Target, an MmcQ/YjbR family DNA-binding protein: MDRKELEEFIQTAYETEPDRPWAKYPDYLVFRHRKNKKWFALLMNVPANKLGLQGEEGLDIVNLKCDPVLVSSLCREPGFFPAYHMSKTKWISVALDGTVPEDQIRMLLDMSFEATREKNRH

Starting binder, a nanobody: QVQLVESGGGMVQPGGSLRLSCAASGFTDQPVFMAWVRRAPGKGPEWVSTIRLRGGRTYYADSVKGRFTISRDNAKNTLYLQMNSLKPEDTALYYCARLGYIDYSDSYDSGWYWGQGTQVTVSS

The site is largely helical. The target's V69, L70, M107 and M111 offer a nonpolar surface, bordered by the acidic D110 and E114 and followed by a loop carrying K119 and R121. The nanobody meets it with framework residues and all three complementarity-determining regions (CDRs). Numbering runs sequentially along each chain and follows no antibody scheme. All structures and binding effects here are computed, and however reasonable they look, none has been measured. Each mutant is compared with the template, the best binder so far.

What does S107Y do in CDR3, where the serine has no lasting contact with the target?

Result: Predicted affinity rises, and S107Y joins the template. The tyrosine makes no lasting contact either, but the binder's L99 now meets target M111, its Y108 meets target R121, and its S110 hydrogen-bonds to the backbone of target A115. The benefit may be indirect, through the way CDR3 sits.

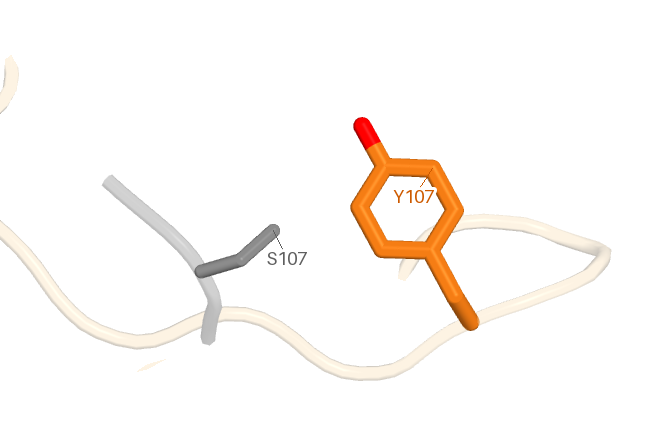
S107Y, with the old binder laid onto the new pose, the old side chain gray and the new one orange; target residues, blue in close-ups, are too distant to appear. Each close-up shows one of several predicted models, with close polar atoms joined by dashes; a bond that most other predictions lack is treated as absent in the text.

The serine at CDR3 position 110 hydrogen-bonds to the backbone of target A115. How does S110A fare?

Result: It ranks about the same, and the template stays. Alanine lacks the hydroxyl and only grazes A115, while the binder's P45 and L99 lose some contact. The hydrogen bond seems to contribute little.

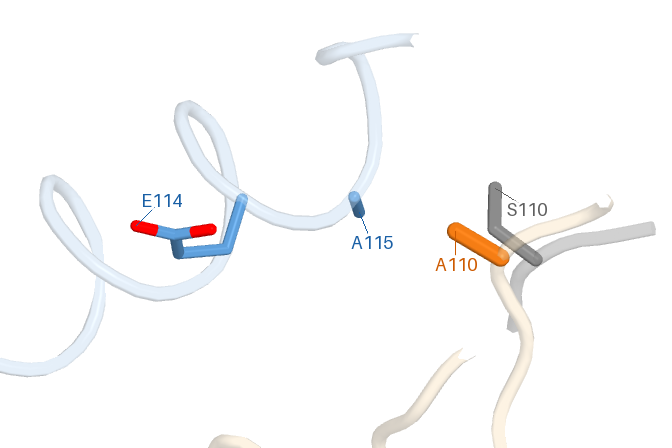
S110A beside target E114 and A115.

In CDR2, R52 forms salt bridges with target D110 and E114. In CDR3, L99 lies against target M111 and A115, Y108 against target K119 and R121, and W112 against target D67, L70 and M111. What follows from R52L/L99D/Y108F/W112L?

Result: The mutant ranks far worse and is dropped. It cannot be placed reliably on the target. Removing the salt bridges, putting a charge against nonpolar residues and shrinking the tryptophan could each hurt, but their effects cannot be separated.

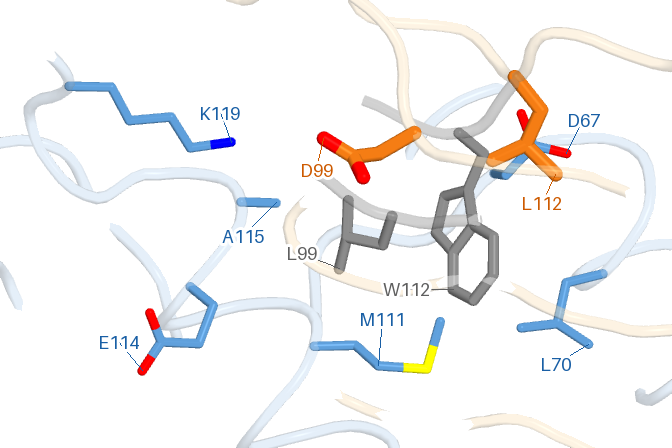
W112L and L99D with target D67, L70, M111, E114, A115 and K119.

G111 in CDR3 makes no persistent target contact. What happens when G111E gives it an acidic side chain?

Result: Predicted affinity is essentially unchanged, so glycine remains. The glutamate finds no steady partner, which may be why it matters little. Binder F33 gains contact with target E114, while binder L99 loses target M111 and binder S110 loses its hydrogen bond.

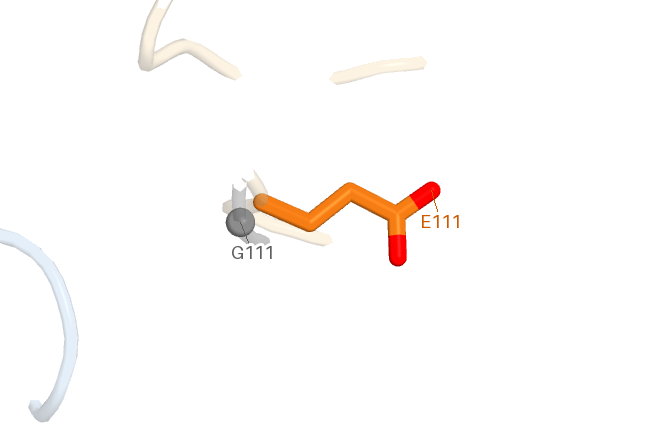
G111E, with no target residue near enough to draw.

F33 in CDR1 rests on target D110 and M111. In CDR2, T50 touches target M107 and M111, R52 pairs with target D110 and E114, and Y59 covers target D103 and M107. How does F33R/T50M/R52K/Y59W compare?

Result: It ranks far below the template and is set aside, with no dependable model of the complex. A charge in place of the phenyl ring, plus extra bulk near the target's methionines, may disrupt the packing, though no single edit can be blamed.

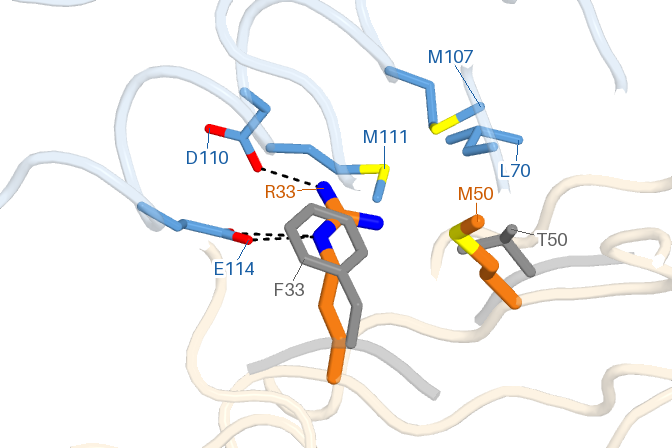
F33R and T50M with target L70, M107, D110, M111 and E114.

What about T50W alone, which puts an indole where the CDR2 threonine meets target M107 and M111?

Result: This ranks far worse, and threonine stays. No trustworthy binding arrangement emerges. The space against the two methionines probably fits a small side chain and has no room for tryptophan.

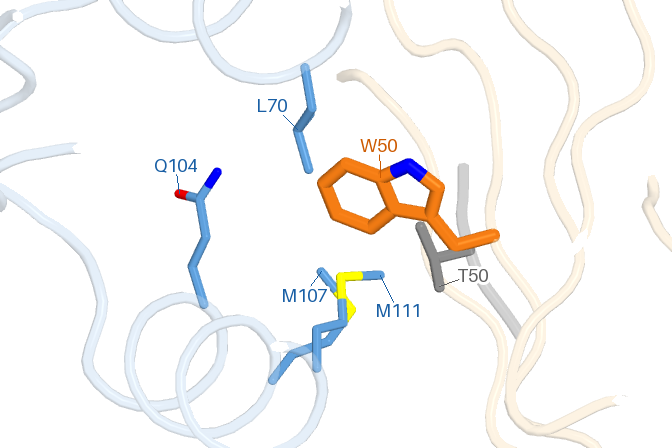
T50W among target L70, Q104, M107 and M111.

The ring of Y59 in CDR2 lies on target D103 and M107. What is the effect of Y59Q?

Result: Predicted affinity falls, and the edit is not kept. Glutamine touches target Q104 and M107 but leaves D103. Binder P45 loses contacts with target S72 and S73, and binder W112 with target L70. A flexible amide likely covers this surface less well than a broad ring.

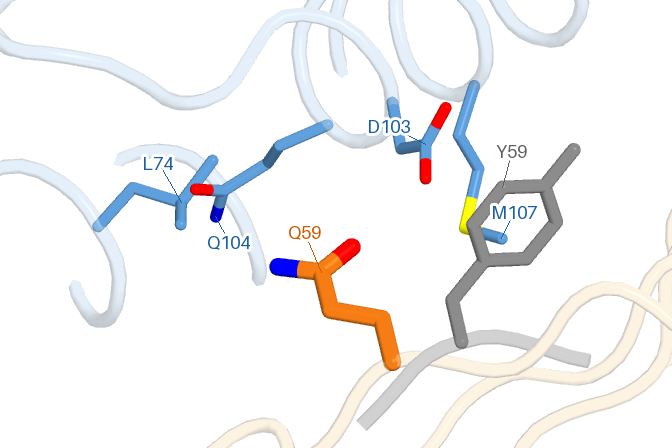
Y59Q near target L74, D103, Q104 and M107.

V32 in CDR1 sits against target E114. How does V32N, a polar replacement of similar size, perform?

Result: The edit is predicted to destabilize the complex greatly, so valine stays. Asparagine keeps the contact with E114 and even adds a hydrogen bond, while binder P45 loses target S72. These contacts do not explain so large a drop. One possibility is that taking the amide out of water costs more than the bond repays.

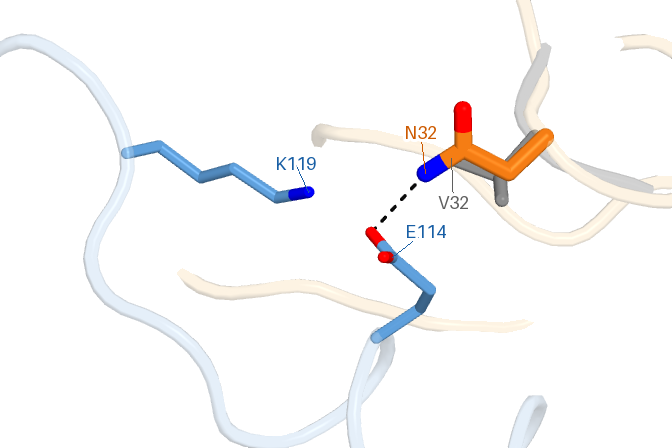
V32N with target E114 and K119.

In CDR3, L99 contacts target M111 and A115. What comes of L99M?

Result: Predicted affinity increases, and the template now carries S107Y/L99M. Methionine lies against target E114 and A115. Binder F33 also reaches target E114, binder Y101 hydrogen-bonds to that residue's backbone, and binder W47 meets target Q104, although binder W114 loses target D67. The unbranched, flexible side chain may let its neighbours settle more closely.

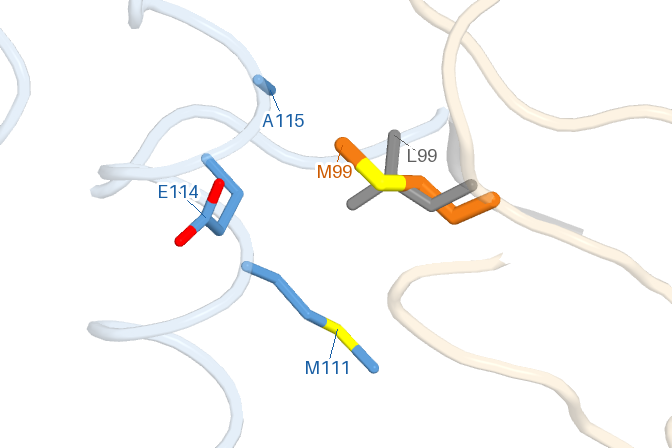
L99M against target M111, E114 and A115.

Y59H puts a smaller, more polar ring where the CDR2 tyrosine covers target D103 and M107. Where does it rank?

Result: It ranks worse, leaving the template as it is. Histidine touches and hydrogen-bonds to target Q104 instead, and binder W47 loses target Q104 and M107. As with glutamine, contact with Q104 appears a poor substitute for tyrosine's coverage.

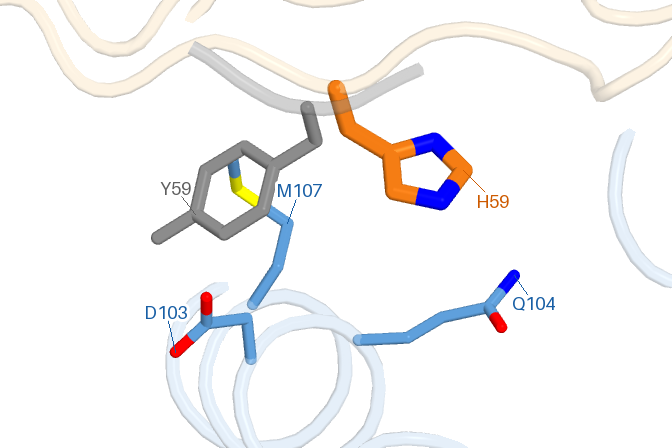
Y59H with target D103, Q104 and M107.

What happens when V32I lengthens the CDR1 valine that touches target E114?

Result: Predicted affinity holds about level, and valine is retained. Isoleucine makes the same contact, while binder Y101 loses its backbone hydrogen bond to E114 and binder E46 comes near the like-charged target E77. The position seems to tolerate a little more nonpolar bulk.

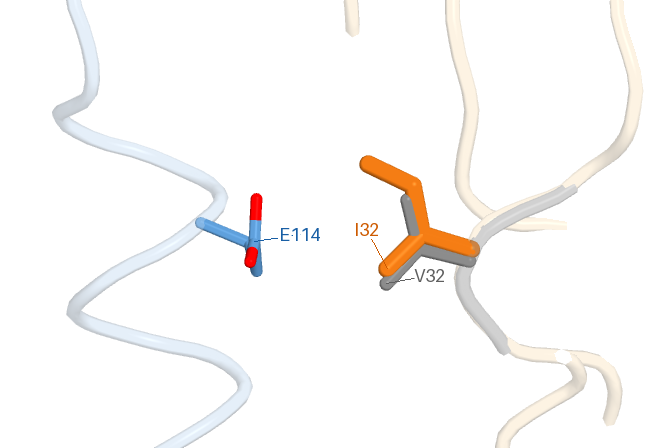
V32I beside target E114.

F33 in CDR1 now spans target D110, M111 and E114. How does F33I, an aliphatic replacement, fare?

Result: The mutant ranks far worse and is discarded. Its position on the target cannot be modelled with confidence. Nonpolar character alone is apparently not enough here, and the reach and flat face of the ring probably matter.

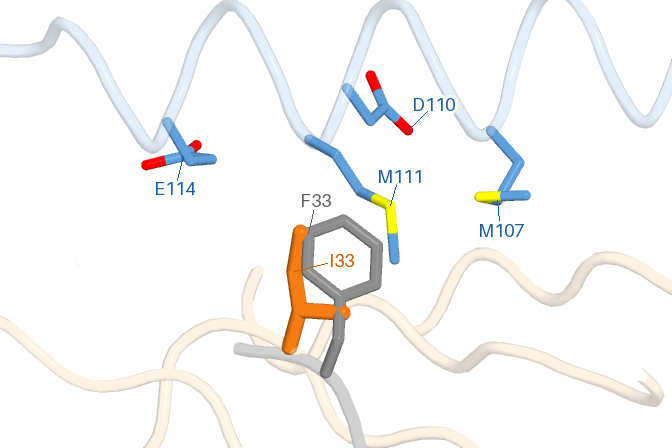
F33I with target M107, D110, M111 and E114.

Q30 and P31 in CDR1 and D109 in CDR3 have no steady target partners, and the binder's S110 now only brushes target A115. What does Q30P/P31G/D109E/S110A do?

Result: The combination is predicted to stabilize the complex, and all four edits enter the template. A110 rests on target A115, while the other three still lack steady contacts. S110A alone made no difference on an earlier template, so the gain cannot simply be assigned to it. Moving a proline and adding a glycine may reshape CDR1, but the contacts leave the cause open.

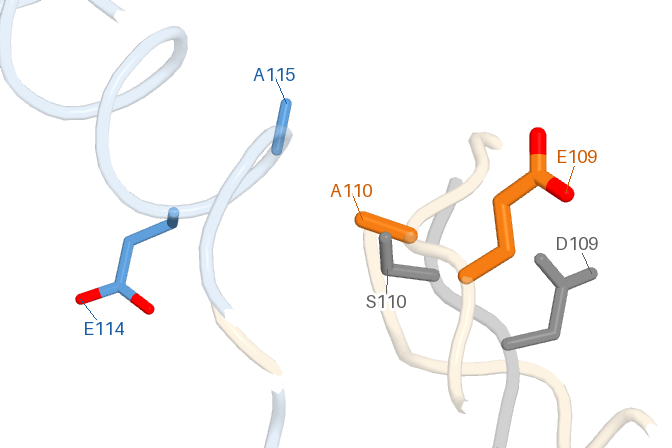
S110A and D109E with target E114 and A115.

Y108 in CDR3 leans on target K119. What is the effect of removing its hydroxyl with Y108F?

Result: Predicted affinity decreases, and tyrosine stays. Phenylalanine touches target K119 and R121 and forms a backbone-to-backbone hydrogen bond with K119, so the contacts do not account for the loss. The hydroxyl may suit the polar surroundings of this basic loop.

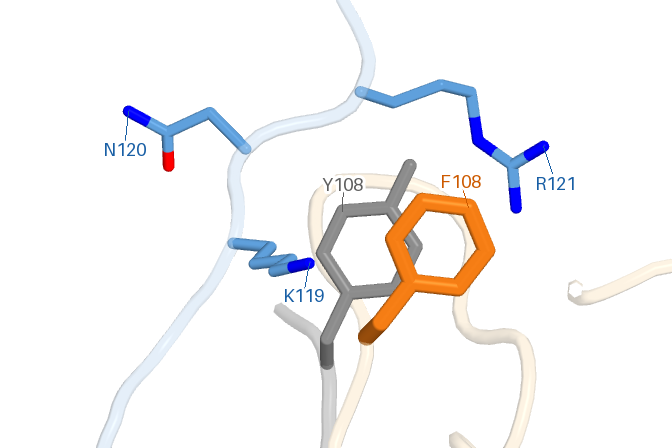
Y108F alongside target K119, N120 and R121.

V32P restricts the CDR1 backbone where valine meets target E114. How does it compare?

Result: The ranking hardly moves, and the edit is not adopted. Proline still touches E114. Binder K65 gains a salt bridge with target D103, binder Y101 trades target K119 for R117, and binder M99 loses target E114 and A115. These changes may cancel, and proline, like isoleucine, keeps the position nonpolar.

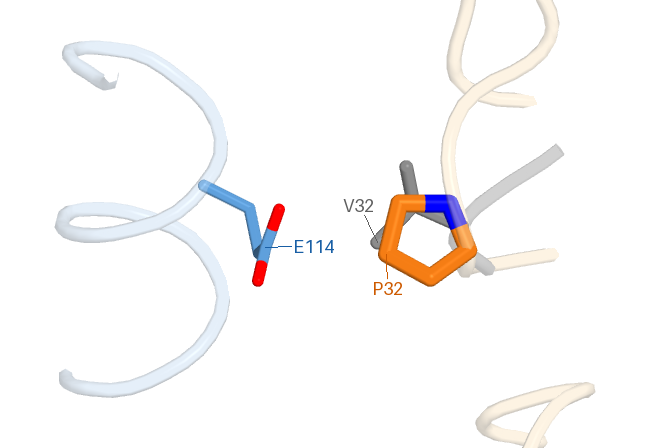
V32P next to target E114.

The binder's V32 touches target E114, its R52 forms salt bridges with target D110 and E114, its A110 rests on target A115, and its G111 has no steady partner. What follows from V32P/R52N/A110S/G111E?

Result: Predicted affinity falls, and the template is unchanged. P32 and S110 keep those contacts, but N52 loses its hold on the target. Among other shifts, binder T50 leaves target M111 and binder D103 gains a salt bridge with target K119. V32P and G111E were each neutral alone, the latter on an earlier template, so losing the arginine is a likely cause, although R52N is not isolated and A110S may contribute.

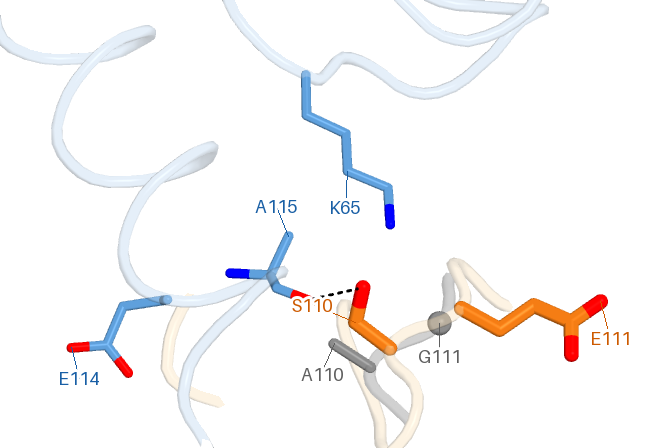
A110S and G111E with target K65, E114 and A115.

G100 in CDR3 has no lasting target contact. What does adding a methyl group through G100A do?

Result: Predicted affinity stays about the same, and glycine is kept. Alanine does not engage the target either. Binder R57 no longer sits near the like-charged target R106, with no evident benefit.

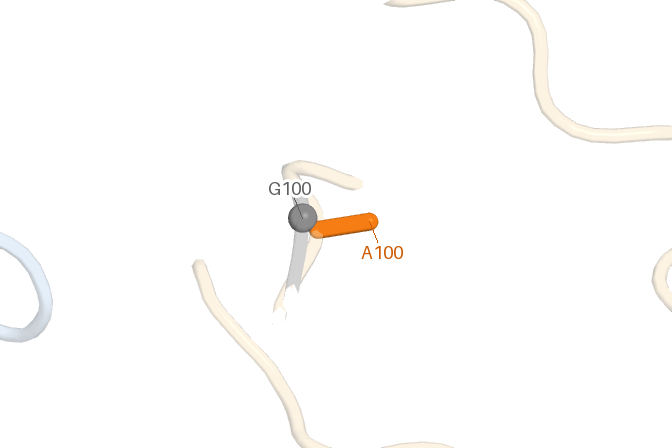
G100A, with no target residue close enough to show.

The best design overall carries Q30P/P31G/L99M/S107Y/D109E/S110A. It ranks far better than the starting nanobody, and its interface is predicted with confidence.

Final sequence: QVQLVESGGGMVQPGGSLRLSCAASGFTDPGVFMAWVRRAPGKGPEWVSTIRLRGGRTYYADSVKGRFTISRDNAKNTLYLQMNSLKPEDTALYYCARMGYIDYSDYYEAGWYWGQGTQVTVSS

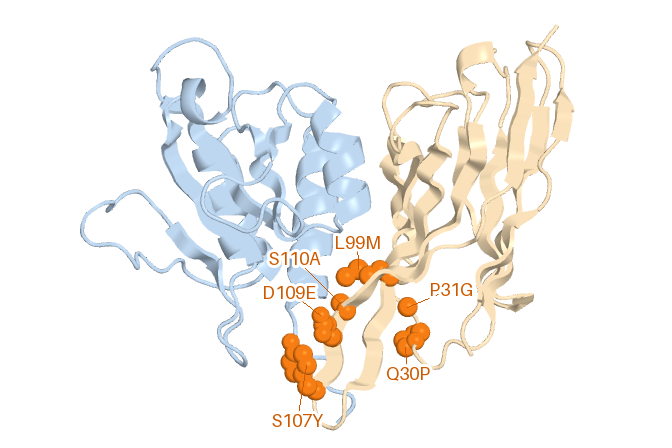
The whole final complex, with the target pale blue, the binder pale orange and the side chains that differ from the start as orange spheres.

Against this target, the predictions favor a binder that covers the nonpolar surface around target V69, L70, M107 and M111. The binder's P45, W47, W112 and W114 share that work, though none is edited alone. Beside them, the preferred binder residues are phenylalanine at 33, a small side chain such as threonine at 50, and tyrosine at 59. At the acidic edge formed by target D110 and E114, the predictions favor a nonpolar residue at binder position 32 and, less certainly, arginine at 52. In CDR3 they favor methionine at 99, against target E114 and A115, and tyrosine at 108, against target K119.

Predicted gains also come from around the main contacts, through S107Y and through Q30P/P31G/D109E/S110A as a group. The changes to avoid in the binder are tryptophan at 50, loss of the ring at 33, asparagine at 32, smaller polar residues at 59 and removal of the hydroxyl at 108. A new hydrogen bond is not enough to justify an edit, since V32N, Y59H and Y108F each gain one and still lower predicted affinity.